# Fitting a helical minibinder to RimI

A phenylalanine on a target loop met side chains from both the second and third helices of the starting design, a 67-residue minibinder. The target was ribosomal protein S18 acetylase RimI from Micromonosporaceae. All structures and binding effects here were inferred by computation, not observed.

Target sequence: MVDVRLEPMTEDEYKPWREAVEVQYAESIAASGRSAEDAARQSAEAYAQLLPDESATPGHHFWYAYDSDRQDGDRQESDRQDGDGRDGDGQEGDRQDRDDHRGGDRRVGFLWVKVTDNAAFIYNIAVEPDVRRSGYGRAIMLAAERWCRDNALTRIGLHVFAHNTGARALYEQLGFLETGRNLAKNL

Starting binder: QSYYELIYDLVQELLEESGGDVMKVYNQFMDLIKELAKEDEELAKELKKAVSEIFIAWVNASSNLDD

Backbone model:
Amino acid sequence: MVDVRLEPMTEDEYKPWREAVEVQYAESIAASGRSAEDAARQSAEAYAQLLPDESATPGHHFWYAYDSDRQDGDRQESDRQDGDGRDGDGQEGDRQDRDDHRGGDRRVGFLWVKVTDNAAFIYNIAVEPDVRRSGYGRAIMLAAERWCRDNALTRIGLHVFAHNTGARALYEQLGFLETGRNLAKNL
Amino acid sequence: QSYYELIYDLVQELLEESGGDVMKVYNQFMDLIKELAKEDEELAKELKKAVSEIFIAWVNASSNLDD
């Protein structure tokens, strides 16, 4: 239903994002029994090791996702492209490109992929909290698949835990096959 | 034969024993690696790298899509 556009993160966008995911990981470590200082140090070391060149780390790709269907059948684009100049939009001096929008499109999530050889692996995918349950998660997954095909990648994968039946159902609907990496044994 | 695959298998077993507490298993591995570093610093470094890569991806997967 909805559609998204993936835009590579700029360095100015990557830095605050990178700090935020490091903090979130540290919070997970701390919740499991570490002090906040130890958790922050461990998270910083893990991310420095994983992303030694930050956004330029080979094989790693980072995007923000934007809603490309922003008005349920975007009639305004055809009106604007008629070459009328700027009559009708009295706010031409407003800076709409400095927040979580790009060209009027709302930022709805992000995607982090690592590519090795001909395969992609999703390290993180998220939908912004205020637009969850609107189909954007599926739309970002489909955009990731399109990107992979456009870059001649032949496989896309991710981790999923056995107890997360909702996510597993979504991924099965998208054509993912579970490999042997998600095994569990009841005793 | 890689340390990634070995660590992955051990993580799965520990997750079943811990009731699926991903970060508790992470901390157990990091403590074991810290002790290993006293005997074999280069091996400990390689194992820490594999553990960090696995667990960052898994923590992200546990807080996956809402849809």

Each variant introduced substitutions into the template, meaning the best binder design so far, and was compared with it.

## The rim around the target's Arg34

Asp31→Asn altered a helix 2 residue that formed a salt bridge with the target's Arg34. The variant ranked about the same, and the template stayed. Asn31 hydrogen-bonded to that arginine, suggesting that a neutral polar partner sufficed.

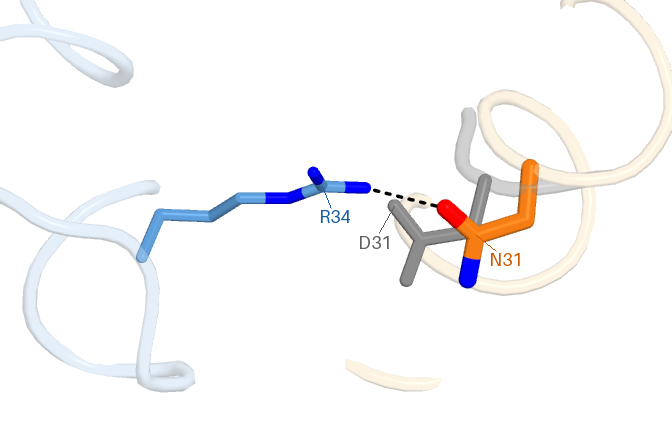
Asp31→Asn beside the target's Arg34, with the old side chain gray, the new one orange and the target residue blue. Dashes in these pictures mark polar contacts in a single prediction; the discussion ignores those that don't recur across predictions.

In Leu15→Val + Asn27→Lys, the helix 1 leucine had no stable target contact, while the helix 2 asparagine hydrogen-bonded to the target's Ser32 and Arg34. Predicted binding hardly moved, and neither substitution was kept. Val15 found no partner and Lys27 only grazed Arg34, so those hydrogen bonds seemed dispensable, although a new one from binder Tyr8 to target His159 may have compensated.

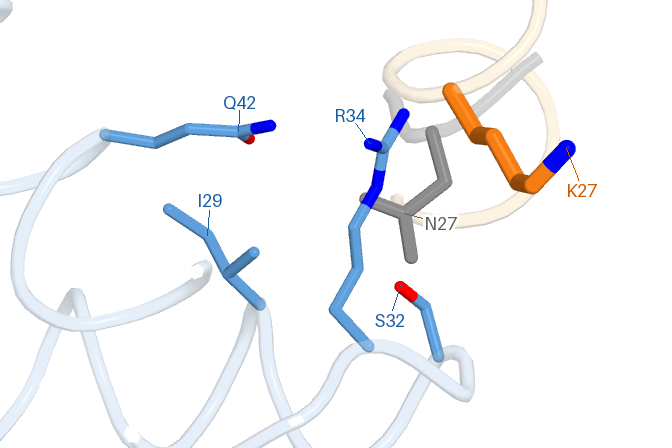
Asn27→Lys near the target's Ile29, Ser32, Arg34 and Gln42.

## Helix 1 and the tail

Tyr8→Arg + Glu16→Asp changed helix 1, where the tyrosine brushed the target's Asn182 and the glutamate had no lasting partner. The pair ranked level with the template and was dropped. Neither new residue engaged the target steadily, so there was probably little to gain or lose.

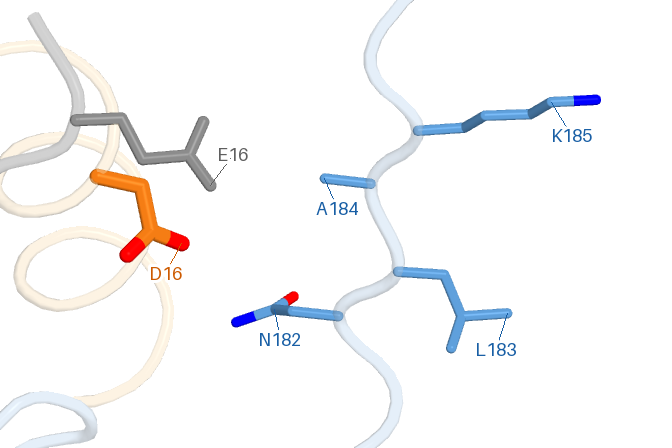
Glu16→Asp with the target's Asn182, Leu183, Ala184 and Lys185.

Asp66→Ala replaced a tail residue that just reached the target's Arg132. By the model, the variant was about as likely to bind, and the template stood. Ala66 rested against Arg132, a contact perhaps too small to matter.

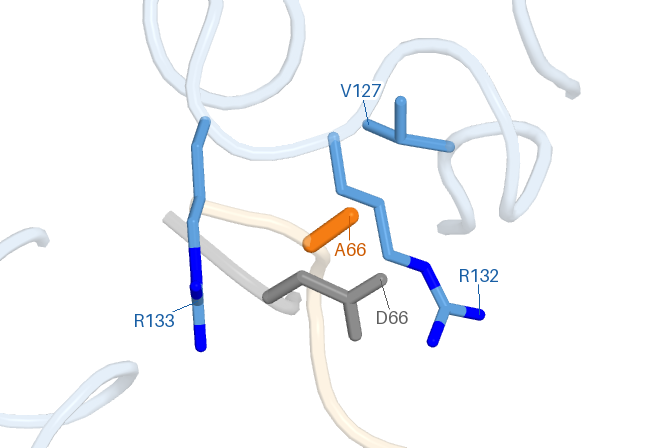
Asp66→Ala near the target's Val127, Arg132 and Arg133.

## Helix 3 along the target's helices

Val59→Tyr enlarged a helix 3 residue lying against the target's Tyr25 and Ser28. The result was a predicted gain, and the variant became the template. Tyr59 kept the same neighbours, while binder Ile56 gained contact with target Tyr123. The broad ring plausibly covered the target helix more fully than valine had.

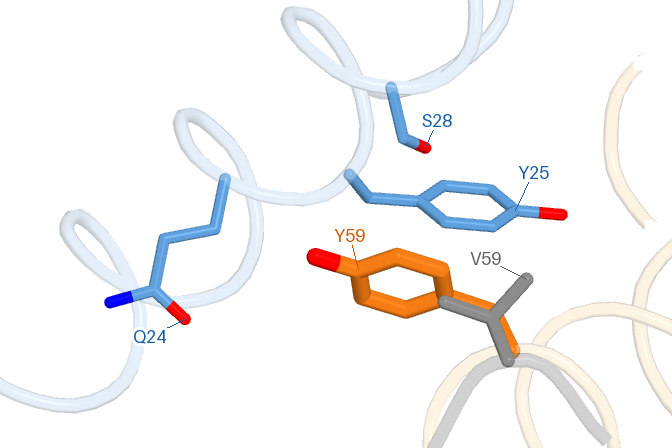
Val59→Tyr beside the target's Gln24, Tyr25 and Ser28.

Glu53→Phe replaced a residue that, in this template, touched the target's Leu50 and made a backbone hydrogen bond with its Tyr123. The ranking was essentially unchanged, so glutamate stayed. Phe53 preserved both interactions and reached target Gln49, but extra hydrophobic bulk apparently offered no net advantage here.

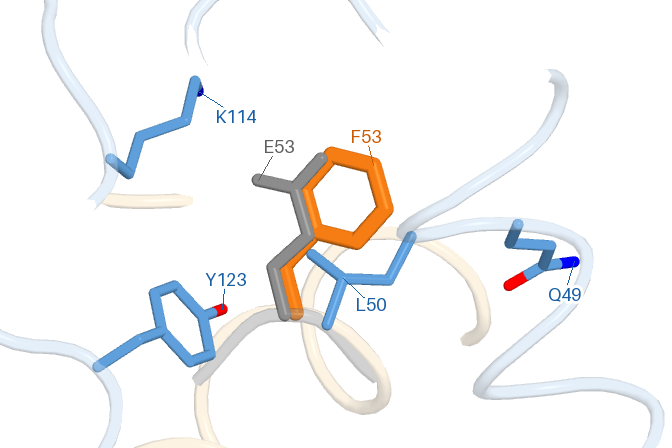
Glu53→Phe among the target's Gln49, Leu50, Lys114 and Tyr123.

Ser52→Asn lengthened a side chain that sat against the target's Ala46. It was predicted to boost binding and was carried forward. Asn52 held that contact and added a hydrogen bond to target Gln49, probably because its amide reached farther than serine's hydroxyl. Binder Asn27 also gained a hydrogen bond to target Gln42.

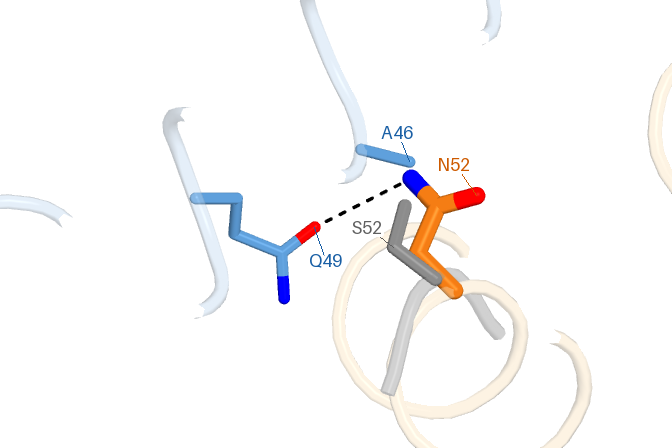
Ser52→Asn beside the target's Ala46 and Gln49.

## The aromatic residues of the target's strands and loop

Trp58→Phe + Asp67→Gln involved a helix 3 ring resting on the target's His159 and Phe161, and the terminal residue, which skimmed target residues including Gly137 and Leu170. The variant ranked better, and both substitutions entered the template. Phe58 retained tryptophan's partners, and Gln67 settled against Leu170. A better-fitting ring or the longer, neutral tail side chain could have been responsible, but neither was tested alone.

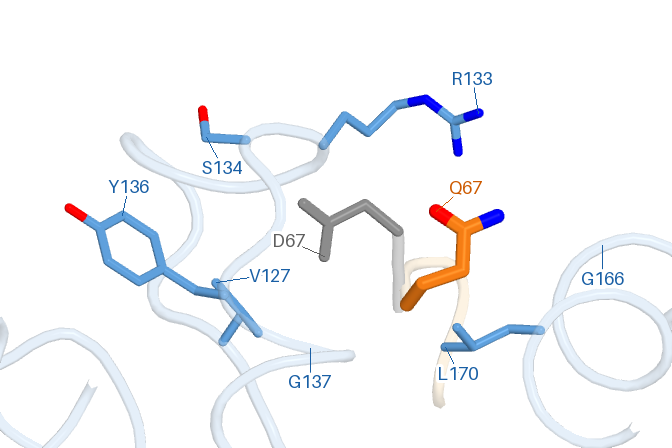
Asp67→Gln with target residues including Arg133, Tyr136, Gly137 and Leu170.

Lys49→Pro + Ala57→Ile changed helix 3, where the lysine lightly touched the target's Gln49 and the alanine lay on its Tyr123. The model rated this variant more likely to bind, and both were kept. Pro49 packed against Gln49, and Ile57 spanned target Phe121 and Tyr123. Farther away, binder Asp9 gained a salt bridge with target Arg181. Isoleucine's branched hydrocarbon may have suited the aromatic surface, though its share could not be separated from proline's.

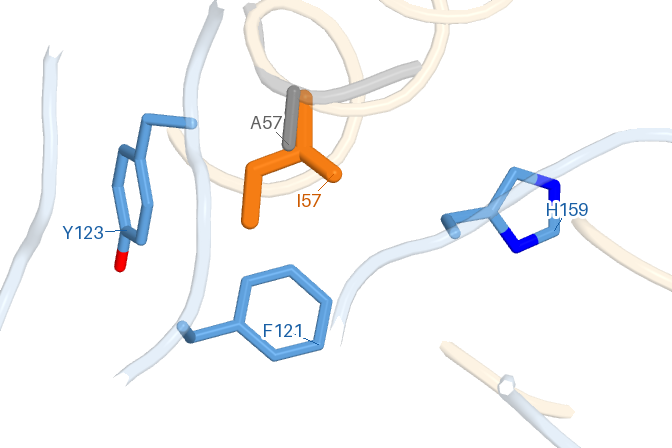
Ala57→Ile near the target's Phe121, Tyr123 and His159.

## The loops around the target's His159 and Arg181

Gln12→Glu put a charge on a helix 1 residue that touched the target's His159 and Arg181 and hydrogen-bonded to the latter's backbone. Predicted binding held steady, and glutamine remained. Glu12 kept the packing but lost the hydrogen bond and formed no salt bridge. Being near an arginine was evidently not enough to create one.

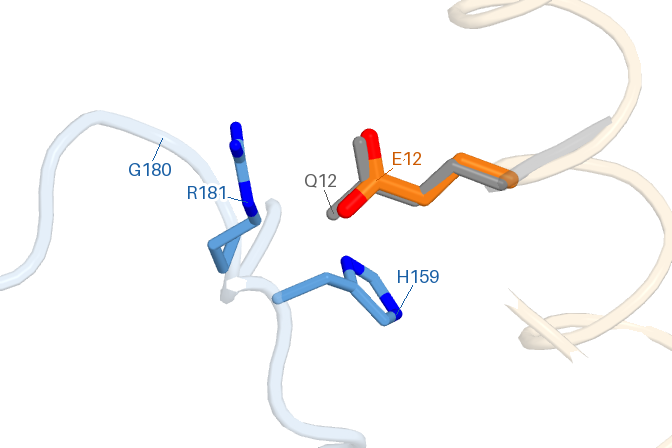
Gln12→Glu beside the target's His159, Gly180 and Arg181.

Ser62→Glu extended a helix 3 residue adjoining the target's Phe161. Neither a gain nor a loss was predicted, and it was set aside. Glu62 kept that contact and hydrogen-bonded to target His163, but binder Glu16 lost its bond to the backbone of target Ala162, possibly an even trade.

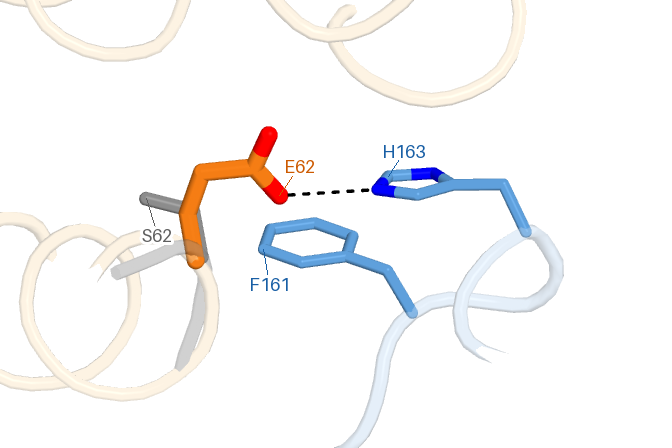
Ser62→Glu near the target's Phe161 and His163.

## The surface around the target's Tyr25

Tyr26→Ala removed a helix 2 ring that lay against the target's Tyr25, Ile29 and Gln42. The variant ranked worse, so tyrosine stayed. Ala26 made no persistent target contact, and helix 1 lost hydrogen bonds too. A methyl group was presumably too short to reach the surface the ring had covered.

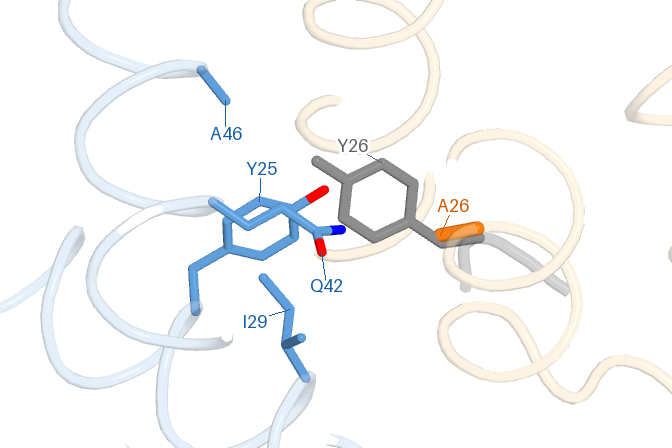
Tyr26→Ala among the target's Tyr25, Ile29, Gln42 and Ala46.

Met23→Ala, a helical turn away, shortened a side chain nestled against the target's Tyr25, Ser28 and Ile29. It was predicted to diminish binding and was discarded. Ala23 touched only target Ser32, and binder Tyr26 lost contact with target Tyr25. New hydrogen bonds from binder Asn27 apparently could not replace methionine's flexible, nonpolar packing.

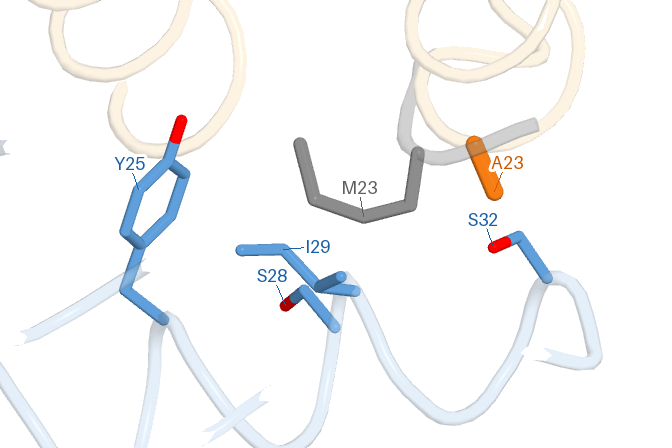
Met23→Ala beside the target's Tyr25, Ser28, Ile29 and Ser32.

Met30→Tyr exchanged a helix 2 residue in contact with the target's Gln42. The variant ranked alongside the template and was not adopted. Tyr30 maintained that contact and added a hydrogen bond to target Glu45, which perhaps did little more than replace bonds to water.

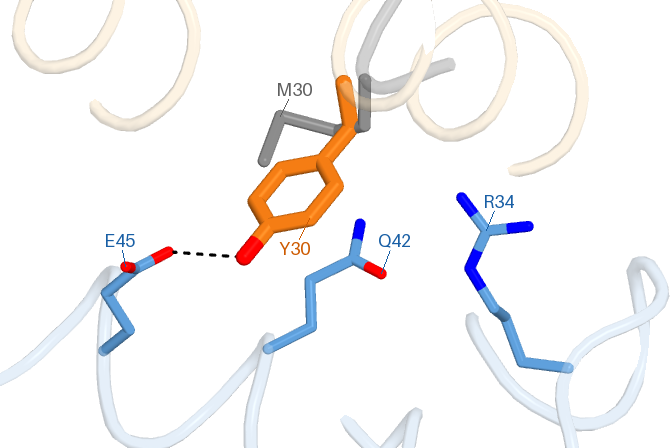
Met30→Tyr near the target's Arg34, Gln42 and Glu45.

Asp9→Glu + Met23→Gly altered the helix 1 salt-bridge partner of target Arg181 and the methionine lying on target Tyr25, Ser28 and Ile29. A predicted loss followed, leaving the template intact. Glu9 had no steady partner, and Gly23 only grazed target Ser28 and Ser32. The earlier alanine variant suggested that missing methionine packing contributed, but the broken salt bridge and glycine's tendency to loosen helices could also have mattered.

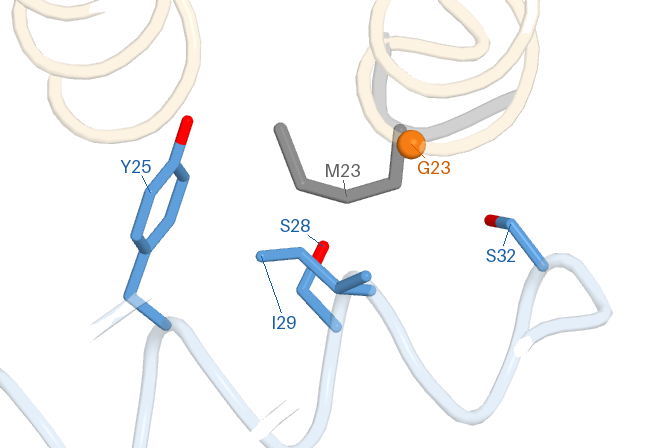
Met23→Gly with the target's Tyr25, Ser28, Ile29 and Ser32.

Ser63→Lys changed a residue at the end of helix 3 that lacked a stable target contact. The prediction stayed much the same, and serine was retained. Lys63 merely brushed the target's Gln24. In the binder's tail, Asp66 gained a salt bridge with target Arg132 while Asn64 lost its hydrogen bond to the backbone of target Ile125, changes that may have cancelled.

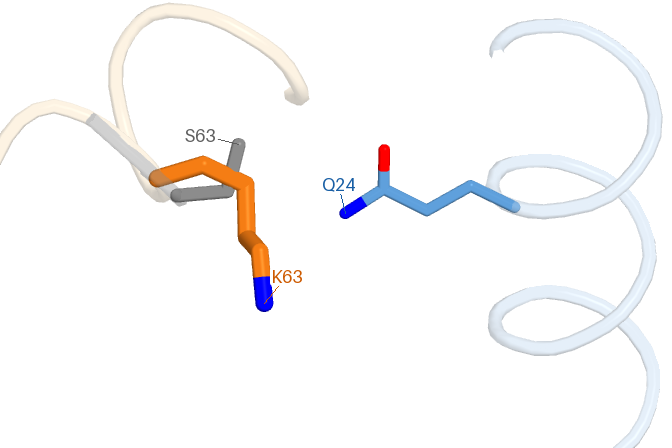
Ser63→Lys near the target's Gln24.

## The interface as a whole

The best design carried Lys49→Pro + Ser52→Asn + Ala57→Ile + Trp58→Phe + Val59→Tyr + Asp67→Gln. It ranked far better than the start, and its interface was predicted with confidence.

Final binder: QSYYELIYDLVQELLEESGGDVMKVYNQFMDLIKELAKEDEELAKELKPAVNEIFIIFYNASSNLDQ

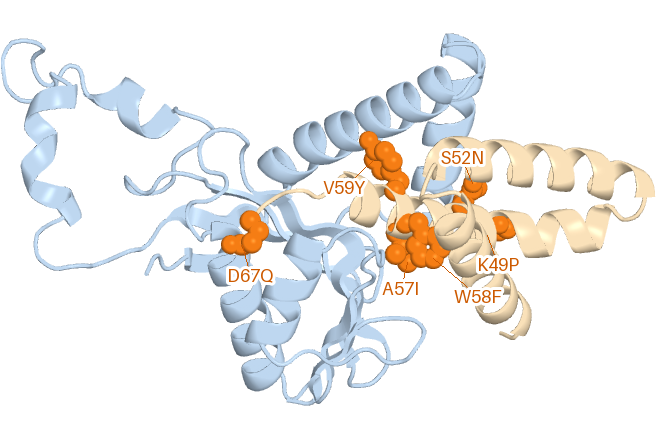
The final complex, with the target pale blue, the binder pale orange and side chains that differ from the start as orange spheres.

The predictions favored large nonpolar or aromatic side chains around the target's Tyr25, Ser28 and Ile29: methionine at binder position 23 and tyrosines at 26 and 59. They also favored asparagine at 52, within hydrogen-bonding reach of target Gln49. Binder Ile57 and Phe58 covered aromatic target surfaces, but were supported only in combination, with Pro49 and Gln67 respectively. Binder Ile56 sat in a hydrophobic patch including target Tyr47, Leu50 and Trp112, and binder Asn60 hydrogen-bonded to the target strand at Tyr123 and Asn124. Both looked central, though neither was varied.

The predictions argued against trimming binder positions 23 and 26 to small residues. Changing charge at 12, 31, 63 or 66, or adding hydrogen bonds from 30 or 62, brought no clear predicted benefit. What the model most consistently preferred was side-chain coverage of the target's Tyr25 helix.